The target is dephospho-CoA kinase from an Actinomycetes bacterium.

Target sequence: MQYPTSNIRFFWYLIYMYIVGLTGPIAAGKTTVAERLKEKGAIVISADRIGHDLFHKKEIKEKIKKEFGEEVFEDDHVDRKKLAKRAFESRESLDELNKIMWPPITKVIDEELKLYSQKLPSNELIILDAALLLDAGLDKSTNMLVAVTSEREKQLERLMAKNYSKEQAGTRMKMQTPKNELLEQSDYTIENNSSLNSLNNEIEKLWHFIKKHGTS

Starting minibinder sequence: MTELQKQIKALRRKTGGKLREILKEYAPKIKTDKDVEEFVKKYGTDFSEEEKEILTEYLKKVRDEAQQ

All structures and binding changes here are computed predictions for each variant, not measurements.

Problem. With the starting binder as the reference, is the effect of K9M + K61L on predicted affinity positive, negative, or null?

Solution. Negative. In the binder, K9 in helix 1 hydrogen-bonds to target Y18, and K61 in helix 4 lies against target F11. Methionine cannot reproduce lysine's hydrogen bond, which may matter, but the candidate has no reliable pose to inspect. The reference stays.

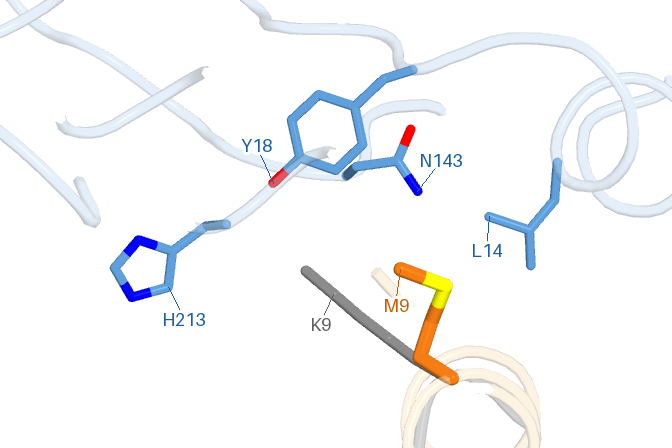
K9M near target L14, Y18 and N143, with the old side chain gray, the new one orange and target residues blue. Dashes in these pictures mark polar contacts in a single prediction; a bond that most other predictions lack is treated as absent in the text.

Problem. Does M1L + L23F sacrifice predicted binding strength?

Solution. Yes, a great deal, so neither replacement is kept. The binder's M1, in the opening loop, touches target N143, while its L23 in helix 2 meets target I15. A phenyl ring might crowd I15, but the new contacts are too uncertain to say.

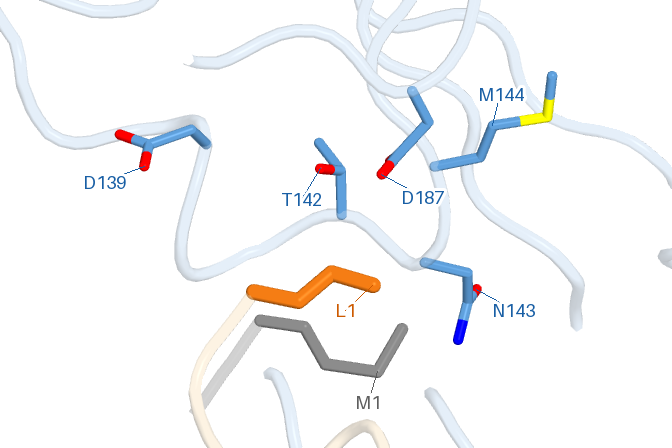
M1L near target T142, N143 and M144.

Problem. If R20K + Y58H + E65D were the only difference from the reference, would predicted binding remain the same?

Solution. No, it would fall sharply, and the reference stands. Binder R20 in helix 2 hydrogen-bonds to target N123 and the I15 backbone. In helix 4, binder Y58 and E65 both bond to the backbone of target F11. Each replacement is shorter and may miss its partners, although no dependable pose confirms this.

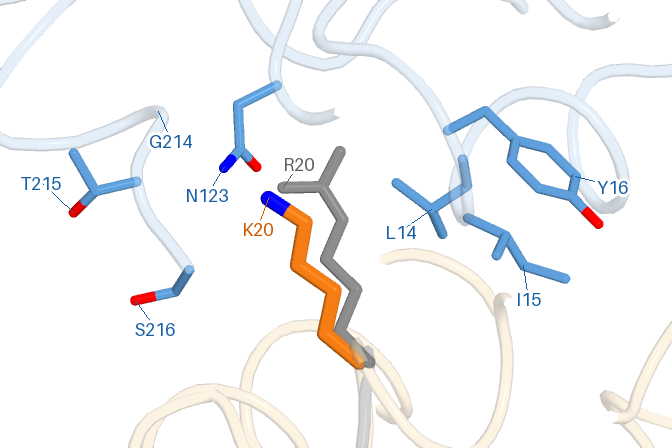
R20K near target I15, Y16 and N123.

Problem. Is the effect of P28S + V62A on computed affinity positive, negative, or null?

Solution. Negative, so we drop both. The binder's P28 in helix 2 rests on target W12, and its V62 in helix 4 contacts target F11, W12 and I15. Smaller side chains probably cover this hydrophobic patch less well, though the candidate's placement is uncertain.

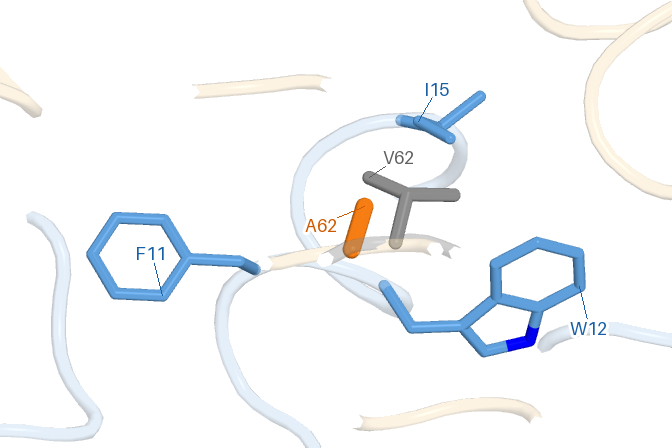
V62A beside target F11, W12 and I15.

Problem. Does R12M sacrifice modelled binding strength?

Solution. No, predicted strength improves, and this candidate becomes the reference. Binder R12 in helix 1 lies against target L14 and bonds to the backbones of L14 and S216, whereas methionine only grazes L14. Binder K9 now packs against L14 and R20 bonds to its backbone, while binder Y58 loses touch with it. Removing the arginine may let its neighbours settle more favorably.

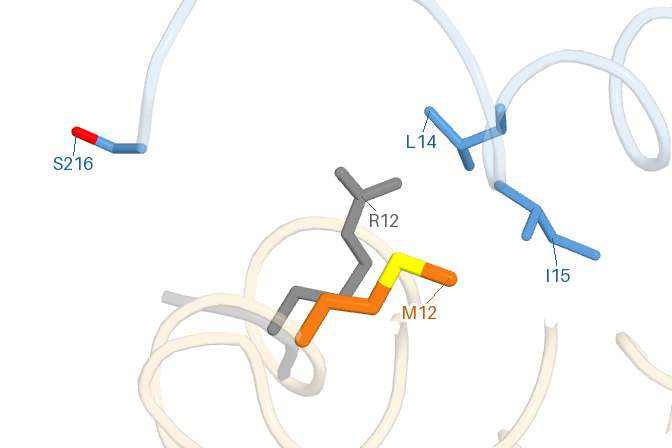
R12M near target L14, I15 and S216.

Problem. If K6L + K24M were the only difference from this reference, would expected binding remain the same?

Solution. No, it would decrease, so the reference holds. In binder helix 1, K6 has no steady partner, while leucine reaches target K140 and S141. In helix 2, M24 preserves the packing against target I15 and Y16 and bonds to Y16 through its backbone, but loses lysine's bond to target S122. The pose shifts, and binder Q5 and R20 lose bonds to the target backbone, perhaps outweighing the added packing.

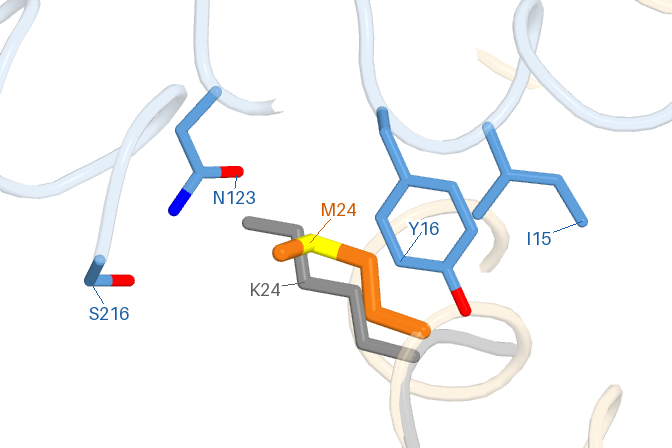
K24M near target I15, Y16 and N123.

Problem. Is the effect of L4W + K24M on predicted affinity positive, negative, or null?

Solution. Strongly negative, and neither is carried forward. Binder L4 in helix 1 sits against target F11, where tryptophan needs more room, and K24M again removes the amine that bonds to target S122. Without a trustworthy pose, the contacts cannot apportion the loss.

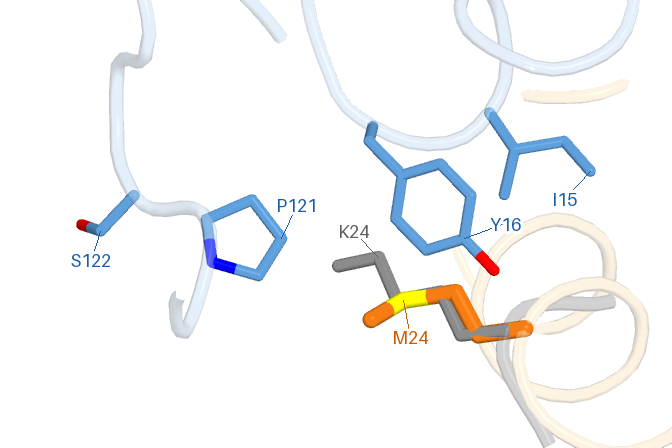
K24M near target I15, Y16 and S122.

Problem. Does L4W alone sacrifice computed binding strength?

Solution. Yes, and the reference is unchanged. Tryptophan still meets target F11, but binder Q5 loses its contact with target F10 and its bond to the K140 backbone, and binder K9 leaves target L14. A new salt bridge from binder R13 to target D187 apparently does not compensate. The loss is milder than with L4W + K24M, suggesting that K24M adds harm in that pair.

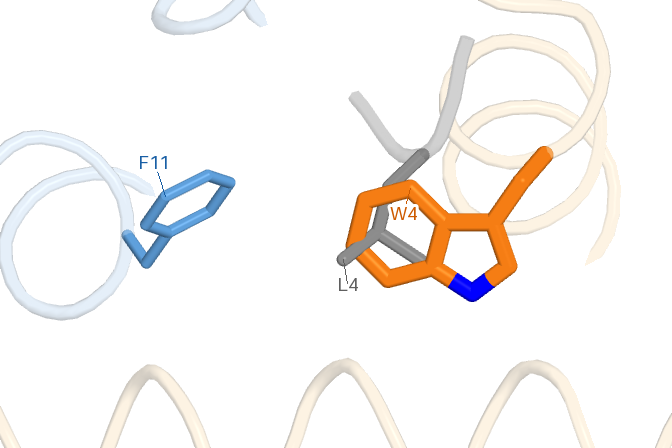
L4W beside target F11.

Problem. If Q5W + K9L + Y58F were the only difference from the reference, would predicted binding remain the same?

Solution. No, it would increase, and all three enter the reference. In helix 1, binder W5 gives up glutamine's bond to the target K140 backbone, keeps target F10 and F11, and adds L14, D110, L113 and S141. Binder L9 keeps target L14 and adds S141. Binder F58 loses the hydroxyl's bond to target F11 but packs against F11 and I15. Broader nonpolar contact plausibly repays the lost bonds, though no single replacement can take the credit.

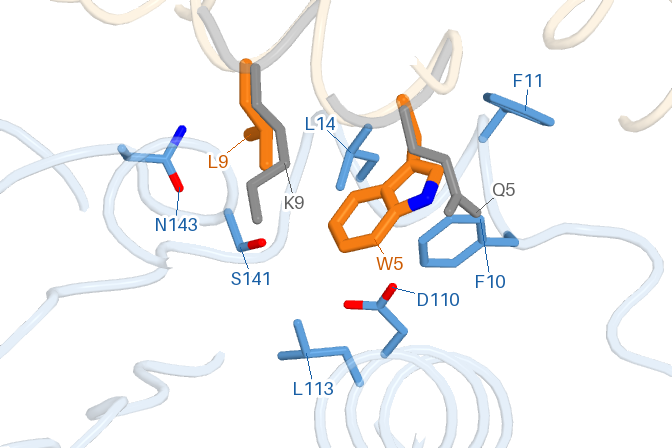
Q5W + K9L among target F10, F11, L14, D110, L113 and S141.

Problem. Is the effect of K61R on modelled affinity positive, negative, or null?

Solution. Negative, so lysine stays. Both side chains are positively charged and lean on target F11. Elsewhere, binder W5 loses target L14, while binder R13 gains a bond to the target H213 backbone. These modest differences do not clearly explain the result.

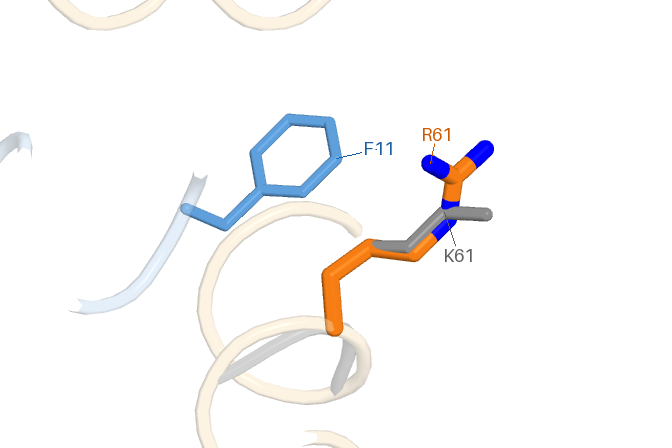
K61R beside target F11.

Problem. Does E3Y + F58I sacrifice predicted binding strength?

Solution. Yes, heavily, and we keep the reference. In the binder's opening loop, E3Y removes a negative charge near target D110, which sounds helpful, but tyrosine finds no steady partner. Binder I58 retains target F11 and loses I15. An aromatic ring may span those two better than a short, branched side chain, although the two replacements are not separated here.

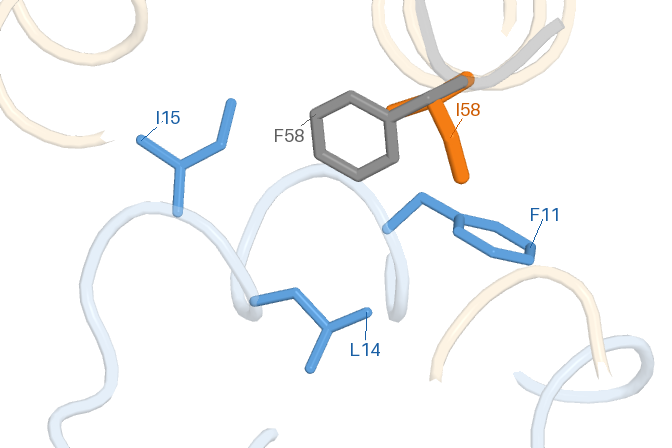
F58I near target F11, L14 and I15.

Problem. If L23M + E65R were the only difference from the reference, would computed binding remain the same?

Solution. No, it would drop steeply, so both are discarded. Binder M23 touches target I15 just as leucine does. Binder E65 bonds to the backbones of target F10, F11 and W12, whereas arginine merely rests on W12, and binder V62 and A66 lose packing too. A likely explanation is that a carboxylate accepts hydrogen bonds from backbone NH groups, which arginine's side chain cannot do.

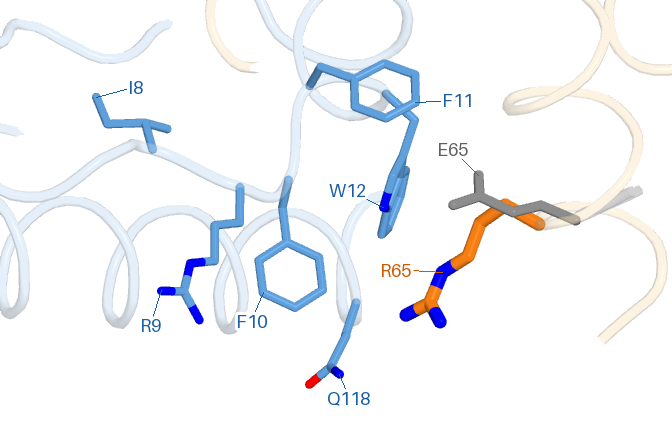
E65R near target R9, F10, F11 and W12.

Problem. Is the effect of L4W + K6L on predicted affinity positive, negative, or null?

Solution. Strongly positive, making this the reference. Binder W4 keeps target F11. Binder L6 trades lysine's salt bridge with target D110 for packing against target T106 and a bond from its own backbone to target S141. Binder E3 now lies against target T106, K107 and D110, while binder W5 leaves target F10, F11 and L14. Both replacements appear in earlier losing candidates, so their value probably depends on each other or on the W5, L9 and F58 now in the binder.

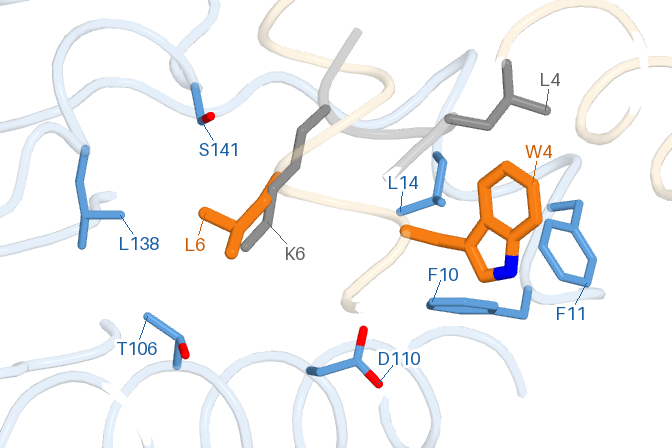
L4W + K6L near target F11, T106, D110 and S141.

Problem. Does A10W + R13W + A66Y sacrifice expected binding strength?

Solution. Yes, by a wide margin, and none is kept. In helix 1, binder R13 forms a salt bridge with target D187 and bonds to the D139 and N143 backbones, while binder A10 only brushes target K140 and S141. Neither tryptophan finds a lasting contact. Binder Y66 in helix 4 packs more fully on target W12, but the pose shifts and binder E3 loses its packing. Losing arginine's polar anchor is a plausible cause.

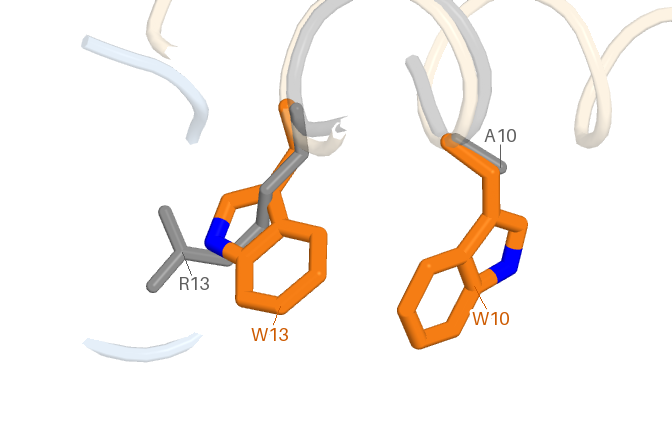
A10W + R13W, with no target residue close enough to be drawn.

Problem. If W4L + W5N + A27E were the only difference from the reference, would predicted binding remain the same?

Solution. No, it would decrease greatly, so the reference stays. Binder W5 nestles among target I19, T106, I109, D110, L113 and L128, whereas the small, polar asparagine touches only target F10. Binder L4 still meets target F11, and E27 in binder helix 2 gains hydrogen bonds to target W12 and Y16. However, the pose shifts and binder E3 loses its packing. Vacating the largely hydrophobic pocket probably outweighs the new bonds.

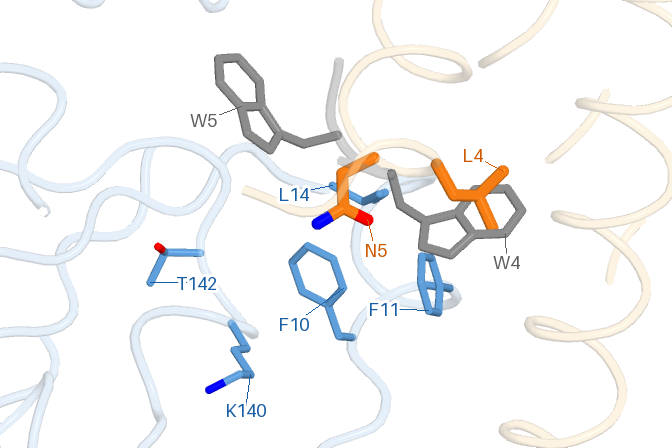
W4L + W5N near target F10, F11 and L14.

The best design carries L4W + Q5W + K6L + K9L + R12M + Y58F. It is predicted to bind far better than the start, with a confidently modelled interface.

Final sequence: MTEWWLQILALMRKTGGKLREILKEYAPKIKTDKDVEEFVKKYGTDFSEEEKEILTEFLKKVRDEAQQ

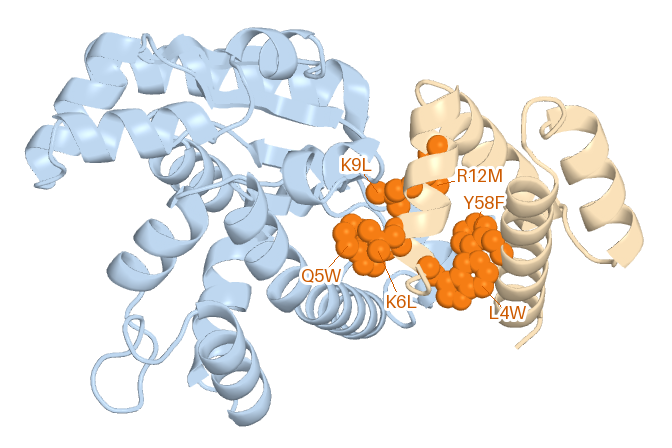
The whole final complex, with the target pale blue, the binder pale orange and side chains that differ from the start as orange spheres.

What, then, does this target want? The predictions favor a hydrophobic face on binder helix 1. There, W4 meets target F11, W5 fills the pocket around target I19, I109, L113 and L128, L6 covers target T106, and L9 lies against target M17 and I19. These residues are best understood as a set, since they arrive in groups and L4W alone lowers predicted binding in an earlier setting. At binder position 12, methionine is favored over arginine despite making little contact.

The target's patch of F11, W12 and I15 appears to suit close nonpolar packing from binder L23, P28, F58 and V62, with lysine preferred to arginine at 61. Polar anchors complete the favored interface: binder R13 pairs with target D187, binder R20 and E65 bond to the target backbone, and binder K24 lies along target Y16.

The predictions argue against shortening those anchors, removing or reversing their charges, and shrinking binder positions 5, 58 or 62, although that evidence comes from combined replacements. They also discourage large aromatic side chains that find no partner, as at binder positions 3, 10 and 13.